Q: The target is a Rieske domain-containing protein from Alicyclobacillaceae.

Target sequence: MSLVKVASLPALQEQSMQRVRVNDTDVLLLWVNGTVYAVSDTCTHARVSLADGWLEGDILCCPRHGGKFDLKTGKAVAFPAIRSLPKYLVHVDGEDVYVDVE

Starting antibody Fv, numbered sequentially along each chain: VH: QVHLVQSGSELKKPGASVKVSCKASGYSFTGNEVKWVRQAPGQGLEWMGWIDTVEGVPAYAQGFTGRFVFSLDTSVDTAFLEISSLKTEDTGIYYCATDIDVDGDDDDGGPEEREVWGRGTLVTVSS VL: QSVLTQPPSASGTPGQSVNISCSGSSSNIKKYLVYWYQQLPGTAPKLLIYRHNKRPSGVPDRFSGSKSDTSASLAISGLRSEDEADYYCATWDKSEFSELFGGGTKLTVL

Co-folded model of the target and the binder:
């Protein structure tokens, strides 16, 4: 398993969220309070892109039916989300963001 | 080819029960919700709620939290709507619908969506 | 009492364009994904537009959607007689914890 360069840190800092594809996995990158998170871009309830959602602190909000996920743990924290959102390993080197989806 | 095959029309008296089936053909339910939508005669569409196909957890719209029960039997890829204590105002067409996964992305890189709807089940409740 | 408001009817002649509005609020359209459905007479609804402005495969590009703040719009260009149908917008509403459908717009092609 290996890290893949997926994004520019400055661009991610400006947008707060960025959807990228890594080895056939759709990943959502997030910049929240000095931390880069990488999670599955697909809501575990409705199979829609979370890139269209929003942040409430460290909570990622799904734009389909209001499910929510804690970015620190990946756990679902608001119904209708029940199953955890997969999290991925992130490495930042200078201005480059790397993700390992395996 | 994916279809949702719904059970046939029902004619019932007030106070009776009905169970509508919604069977997937050419598709197994795979983590997408099955939603139920009612349409009273000459009226618009009314969301009743959904059932999650992985955990089997239903959610109901406020007007449907009593006499309406969603269930799922994944061994035969069939969702069910049961209505108890039928009232004349329950008369209408009941649709099931689900999202299905498709290959490919839309033009901004997001997943393409496709919904499949059953043809509807007419439930008529009259004295 | 959250509602999505659509005009009850719309009309046009073949070849013209028509817009169907859908007005909502900050508890629904502002935050959540907007969907449009076409219901031809005597048939089940069909998904026409997803995520505000995307078309499923098989939907002609003369159908388009847009969203701005608390409102959404369905545009149909190059009207054809087969477009005569009822059209519904739909989105999630946080305050009612429900999916809302608009009241529907009956499109007549004259």
């Amino acid at each position: 398993m290996s890290l893949v360069k997926v994004a520019s840190l400055p661009a991610l800092q400006e947008q707060s969220m960025q959807r990228v594809r890594v080895n056939d996995t759709d990943v959502l990158l997030l910049w929240v309070n000095g931390t880069v998170y990488a999670v599955s871009d697909t809501c575990t309830h409705a199979r829609v892109s979370l890139a269209d959602g929003w942040l409430e602190g460290d909570i990622l909000c799904c734009p389909r039916h209001g499910g929510k996920f804690d970015l620190k743990t990946g756990k679902a924290v608001a119904f209708p989300a029940i199953r955890s959102l997969p999290k991925y390993l992130v490495h930042v080197d200078g201005e480059d963001v790397y993700v390992d989806v395996e | 080819q994916v279809h949702l095959v719904q059970s046939g029309s029902e004619l019932k008296k007030p106070g009776a029960s009905v169970k509508v089936s919604c069977k997937a053909s050419g598709y197994s339910f795979t983590g997408n919700e099955v939603k139920w939508v009612r349409q009273a005669p000459g009226q618009g569409l009314e969301w009743m709620g959904w059932i999650d196909t992985v955990e089997g957890v239903p959610a109901y719209a406020q007007g449907f939290t009593g006499r309406f029960v969603f269930s799922l039997d994944t061994s035969v890829d069939t969702a069910f709507l049961e209505i108890s204590s039928l009232k004349t105002e329950d008369t209408g067409i009941y649709y099931c619908a689900t999202d299905i996964d498709v290959d490919g992305d839309d033009d901004d890189g997001g997943p393409e969506e496709r919904e499949v709807w059953g043809r509807g089940t007419l439930v008529t409740v009259s004295s | 009492q959250s509602v999505l408001t659509q005009p009850p009817s719309a009309s046009g002649t073949p070849g013209q364009s028509v817009n169907i509005s859908c007005s909502g609020s900050s508890s629904n359209i502002k935050k959540y994904l907007v969907y449009w459905y076409q219901q031809l007479p005597g048939t089940a609804p069909k998904l026409l537009i997803y995520r505000h402005n995307k078309r499923p495969s098989g939907v002609p590009d003369r159908f388009s959607g847009s969203k701005s703040d608390t409102s959404a719009s369905l545009a149909i260009s190059g009207l054809r007689s087969e477009d005569e149908a009822d059209y519904y917008c739909a989105t999630w509403d946080k305050s009612e914890f429900s999916e809302l459908f608009g009241g529907g717009t009956k499109l007549t092609v004259l």

All structures and rankings here are computed predictions, and none rests on a measured affinity.

With H: and L: marking the antibody's heavy and light chains, and target residues left unprefixed, the first mutant is L:Glu99 to Lys. This CDR-L3 glutamate forms a salt bridge with Arg64. What happens?

A: Predicted binding is far weaker, and no reliable pose emerges. Reversing the charge probably turns an attraction to Arg64 into repulsion, made worse because H:Lys35 already lies near that arginine. The starting design remains the incumbent, the best so far.

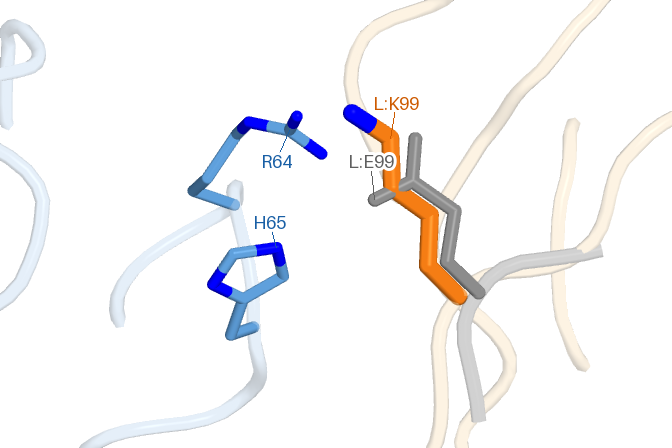
L:Glu99 to Lys is overlaid on the earlier pose near Arg64 and His65, with the old side chain gray, the new one orange and target residues blue. In every panel, a dashed line is a polar contact in that particular model; only those that persist from model to model count as bonds in the text.

Q: Next come H:Pro58 to Val and L:Tyr32 to Leu. The proline only grazes Phe79, while the CDR-L1 tyrosine packs against Trp54 and Pro63.

A: The ranking hardly moves, so neither is kept. H:Val58 has no lasting target contact, and H:Trp50 loses its hydrogen bond to His45. L:Leu32 still rests on Trp54 and Pro63, suggesting that this patch accepts hydrophobic side chains other than tyrosine.

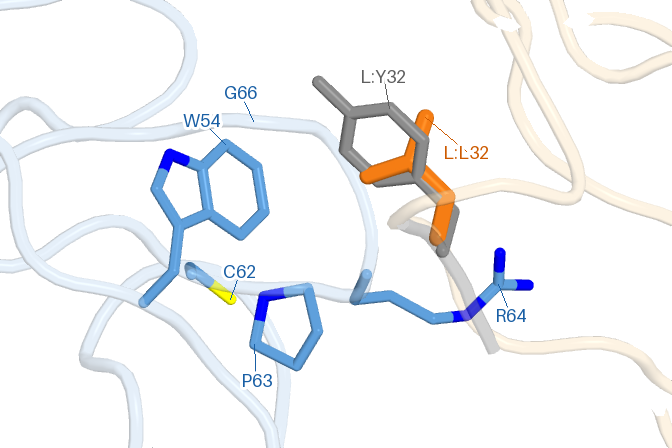
L:Tyr32 to Leu is shown with Trp54, Cys62, Pro63, Arg64 and Gly66.

Q: What about H:Gly31 to Asp with H:Asp108 to Tyr? The glycine brushes His45 and Arg83, and the aspartate brushes Arg19.

A: Predicted binding is about the same, and the incumbent stays. H:Asp31 skims Arg47 and Arg83 without forming a salt bridge, H:Tyr108 finds no steady partner, and H:Trp50 adds packing on Phe79. Both mutated positions seem too peripheral to matter much here.

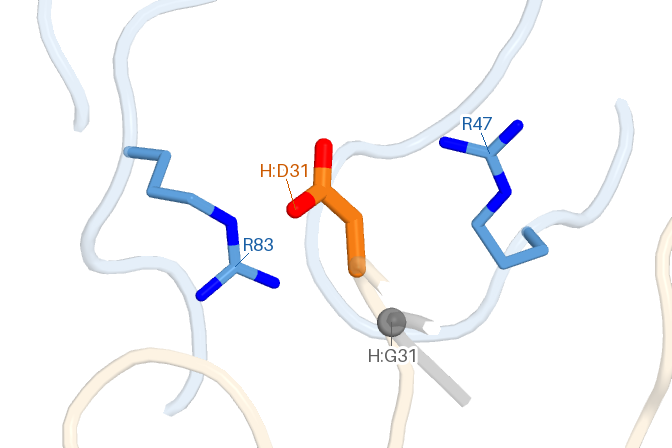
H:Gly31 to Asp is shown beside Arg47 and Arg83.

Q: L:Lys31 lies against Trp54, and L:Tyr35 both packs on Arg64 and hydrogen-bonds to it. How does L:Lys31 to Ser with L:Tyr35 to Met fare?

A: It ranks worse and is dropped. Serine still touches Trp54 and methionine still touches Arg64, but the hydrogen bond goes with the tyrosine's hydroxyl. That loss may be responsible, though the shorter serine could also contribute.

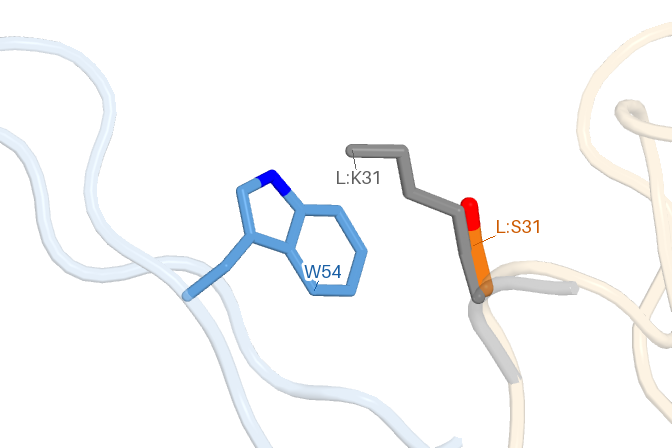
L:Lys31 to Ser is shown next to Trp54.

Q: Now take H:Trp50 to Thr with L:Tyr35 to Asp. The CDR-H2 tryptophan hydrogen-bonds to His45 and packs on His45, His65 and Pro80, while the tyrosine holds Arg64.

A: This mutant ranks far worse, has no dependable pose and is discarded. Threonine probably cannot fill the space of the broad indole ring, and aspartate, despite a charge that suits arginine, lacks the tyrosine's reach. Either could account for the drop.

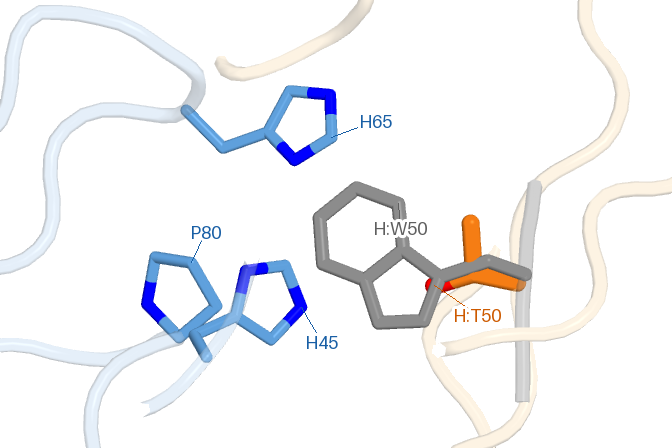
H:Trp50 to Thr is overlaid on the earlier pose with His45, His65 and Pro80.

Q: And H:Glu33 to Ser with L:Leu33 to Lys? The glutamate hydrogen-bonds to His45. The leucine nestles against Val48, Pro63 and Arg64, with a backbone hydrogen bond to Pro63.

A: Predicted binding is much weaker, with the pose left uncertain, so the incumbent stands. Lysine would bring a positive charge to a partly greasy site beside Arg64, and serine may be too short to meet His45. Their effects cannot be separated.

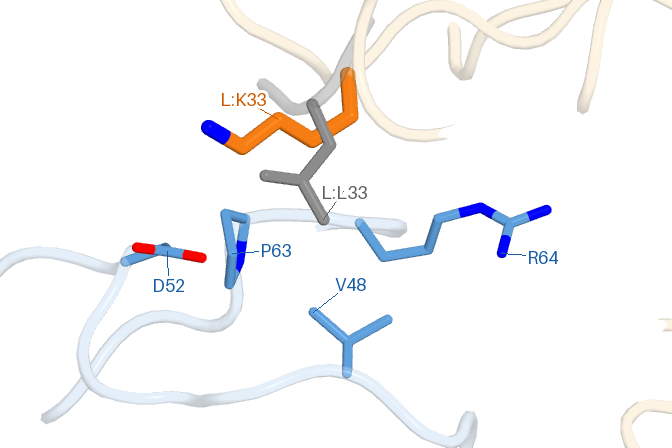
L:Leu33 to Lys is shown among Val48, Asp52, Pro63 and Arg64.

Q: In CDR-H3, H:Asp105 makes a salt bridge with Arg21. What does H:Asp105 to Arg do?

A: It ranks better and becomes the incumbent. The arginine pairs with Asp26, although it sits near the like charge of Arg21, and H:Glu33 and H:Trp50 lose their hydrogen bonds to His45. This patch offers both charges, and the longer side chain may simply reach a better-placed partner.

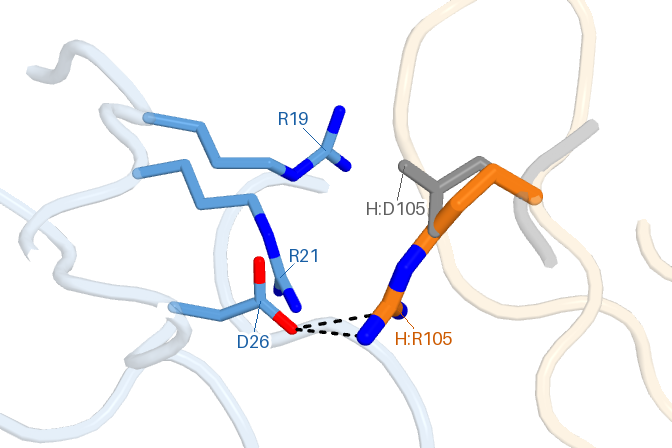
H:Asp105 to Arg is shown with Arg19, Arg21 and Asp26.

Q: On that background come H:Asn32 to Tyr and L:Tyr32 to Phe. The CDR-H1 asparagine packs on Arg47, and the tyrosine on Trp54 and Pro63.

A: Predicted binding is stronger, and both are carried forward. H:Tyr32 covers Ala46 as well as Arg47, while L:Phe32 keeps the old packing without a hydroxyl. H:Asp99 gains a hydrogen bond to the Arg47 backbone, H:Glu113 meets Val48, and H:Glu33 regains its bond to His45, though H:Asp108 loses a backbone bond to Arg19. A closer fit around Arg47 is a plausible cause, but neither mutation is tested alone.

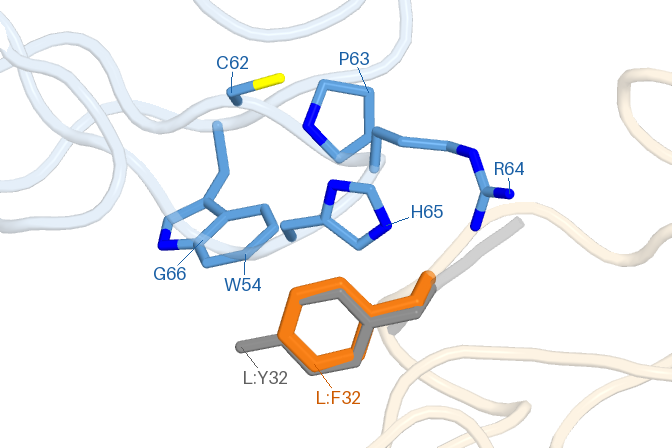
L:Tyr32 to Phe is shown with Trp54 and the stretch from Cys62 to Gly66.

Q: H:Pro111, in CDR-H3, lightly touches Asp26, Asp41, Arg47 and Ser49. What comes of H:Pro111 to Glu?

A: The mutant ranks worse and is set aside. Glutamate forms a salt bridge with Arg47 but also approaches the negative Asp26. The H:Asp99 bond to Arg47 disappears, as does packing by H:Glu113 on Val48 and H:Glu55 on Ile82. Proline's rigidity may hold the loop in a shape worth more than the new charge pair.

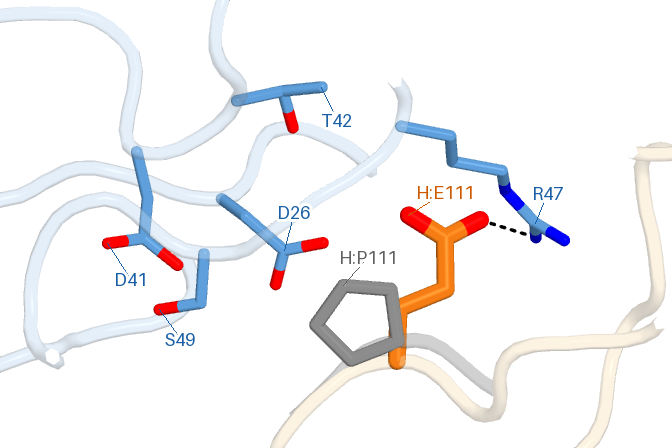
H:Pro111 to Glu is shown with Asp26, Asp41, Thr42, Arg47 and Ser49.

Q: Consider H:Tyr32 to Asn with L:Leu33 to Gly. The tyrosine lies on Ala46 and Arg47, and the leucine on Val48, Asp52, Pro63 and Arg64.

A: Predicted binding is far weaker, so both are rejected. Asparagine hydrogen-bonds to Arg47 and packs on it but leaves Ala46, and H:Asp99 and H:Val102 lose their bonds to Arg47. Glycine keeps only the backbone bond to Pro63. Since earlier incumbents manage with H:Asn32, the missing leucine side chain is the likelier main cause, though it is not isolated.

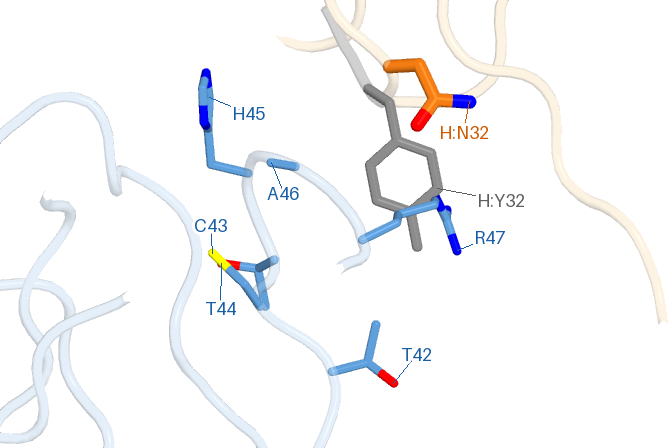
H:Tyr32 to Asn is shown along the stretch from Thr42 to Arg47.

Q: What of H:Glu33 to Met with L:Phe97 to Leu? The glutamate packs on His45 and hydrogen-bonds to it, while the CDR-L3 phenylalanine rests on Phe79 and Pro80.

A: It ranks about level, and the incumbent is retained. H:Met33 packs on His45 and bonds to it backbone to backbone, so an acid seems unnecessary there. L:Leu97 loses steady contact with the target. Arg64 trades its salt bridge with L:Glu99 for ones with H:Glu113 and H:Glu115, so gains and losses may cancel.

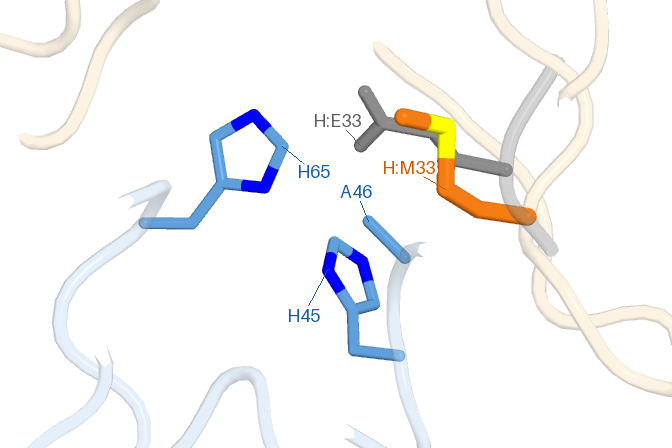
H:Glu33 to Met is shown with His45, Ala46 and His65.

Q: Suppose L:Phe97 to Leu accompanies H:Pro111 to His instead, replacing the ring on Phe79 and Pro80 and the proline that skirts Asp26, Asp41, Arg47 and Ser49.

A: Predicted binding is weaker, and the pair is not adopted. Histidine hydrogen-bonds to Asp26, Thr42 and Arg47, while leucine again falls short of the target. As with H:Glu111, the H:Asp99 bond to Arg47 and the H:Glu55 contact with Ile82 vanish. That fits a structural role for proline, although the leucine may share the blame.

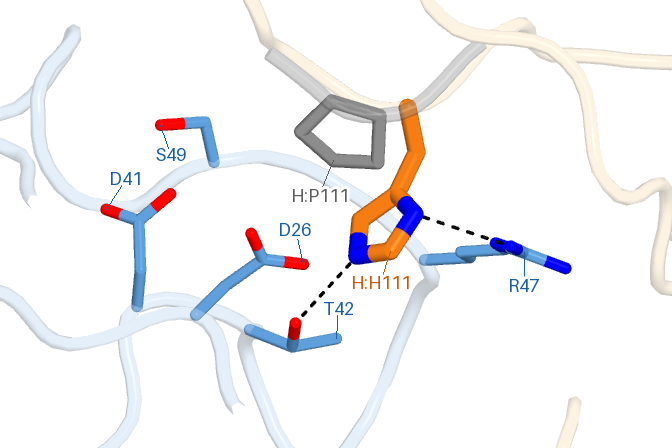
H:Pro111 to His is shown with Asp26, Asp41, Thr42, Arg47 and Ser49.

Q: In the incumbent, H:Asp108 has a salt bridge with Arg19. How does H:Asp108 to Asn compare?

A: The ranking is essentially unchanged, and aspartate stays. The neutral asparagine only brushes Arg19, and L:Tyr35 loses its hydrogen bond to Arg64. The salt bridge apparently adds little, and this tempers the idea that the tyrosine's hydrogen bond matters much by itself.

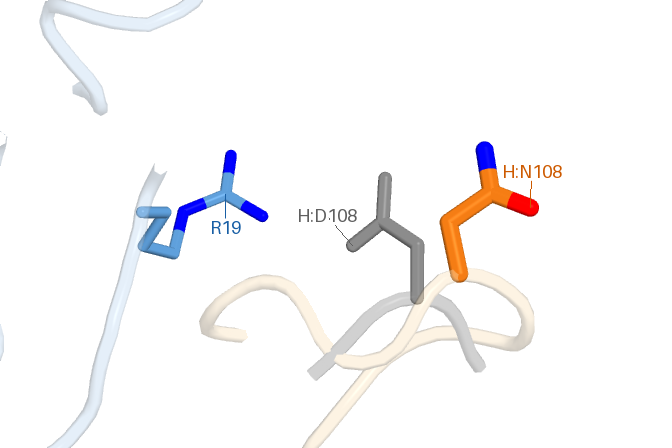
H:Asp108 to Asn is shown beside Arg19.

Q: Then there is H:Tyr32 to Arg with L:Lys31 to Ile. The tyrosine covers Ala46 and Arg47, and the lysine lies on Trp54.

A: Predicted binding is similar, so the incumbent holds. H:Arg32 packs on Arg47 despite their shared charge, L:Ile31 just grazes Trp54 and Pro63, and L:Phe32 gains contact with Gly66. Arginine's flat guanidinium group may partly stand in for a ring, which suggests that H:32 need not be aromatic.

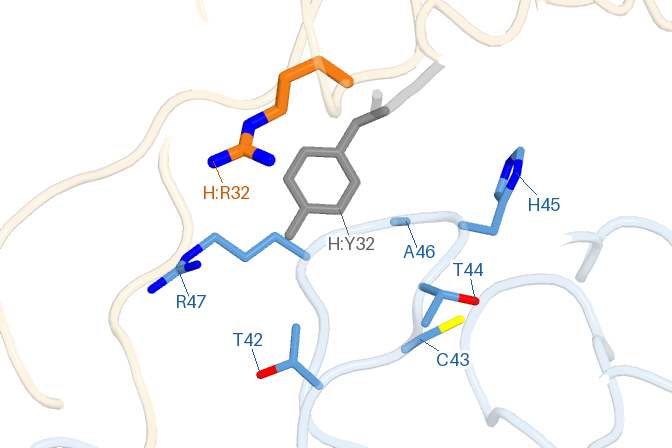
H:Tyr32 to Arg is shown along the stretch from Thr42 to Arg47.

Q: How about H:Glu33 to Tyr with H:Val54 to Glu? The glutamate touches and hydrogen-bonds to His45, and the CDR-H2 valine packs on Arg83.

A: This mutant ranks better and takes over as the incumbent. H:Tyr33 spreads across His45, Ala46 and His65, and H:Trp50 recovers its hydrogen bond to His45, though H:Val102 and H:Glu112 lose backbone bonds to Arg47. H:Glu54 packs on Arg83 without a salt bridge. The ring's wider coverage may help, as may a negative charge near Arg83, but the credit cannot be divided.

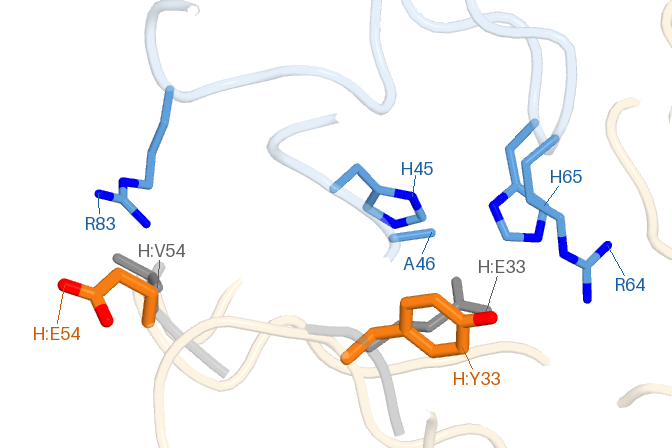
H:Glu33 to Tyr and H:Val54 to Glu are shown with His45, Ala46, Arg64, His65 and Arg83.

Q: H:Val57 packs against Phe79 and Ile82. What does H:Val57 to Ile change?

A: It ranks much the same, and valine is kept. Isoleucine touches the same residues, while H:Trp50 loses its bond to His45 and L:Leu33 its contact with Asp52. The extra methylene seems to find nothing more to fill.

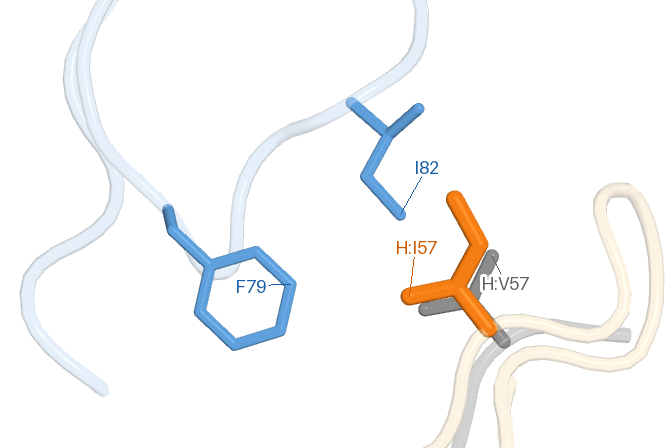
H:Val57 to Ile is shown with Phe79 and Ile82.

Q: Which design is best overall?

A: It is the one carrying H:Asn32 to Tyr, H:Glu33 to Tyr, H:Val54 to Glu, H:Asp105 to Arg and L:Tyr32 to Phe. Its predicted binding is far stronger than the starting design's, and its interface is modelled with confidence.

Final sequence: VH: QVHLVQSGSELKKPGASVKVSCKASGYSFTGYYVKWVRQAPGQGLEWMGWIDTEEGVPAYAQGFTGRFVFSLDTSVDTAFLEISSLKTEDTGIYYCATDIDVDGRDDDGGPEEREVWGRGTLVTVSS VL: QSVLTQPPSASGTPGQSVNISCSGSSSNIKKFLVYWYQQLPGTAPKLLIYRHNKRPSGVPDRFSGSKSDTSASLAISGLRSEDEADYYCATWDKSEFSELFGGGTKLTVL

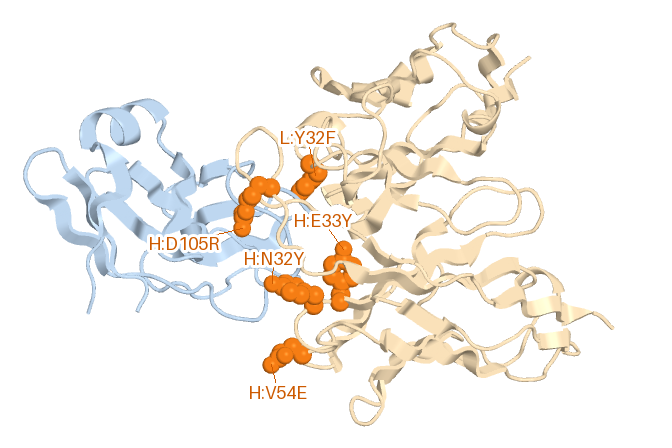
The whole final complex is shown with the target pale blue, the binder pale orange and side chains that differ from the start as orange spheres.

Q: What does this target want from a binder?

A: The predictions favor broad rings over His45, Ala46 and His65, supplied by H:Tyr33, H:Trp50 and L:Trp92, with H:Tyr32 extending to Arg47. They favor acidic partners for the target's arginines, L:Glu99 at Arg64 and H:Asp99 and H:Asp101 at Arg47, and a basic H:Arg105 to reach Asp26. Hydrophobic side chains suit L:Leu33 at Pro63, L:Phe32 at Trp54 and H:Val57 at Phe79 and Ile82, while L:Tyr35 lies along Arg64. Several of these preferences rest on paired mutations or modelled contacts alone.

The predictions argue against a positive charge at L:99, against small replacements for H:Trp50, L:Tyr35 or L:Leu33, and against a lysine at L:33. They also favor leaving H:Pro111 in place, since new polar contacts there come with lost contacts elsewhere.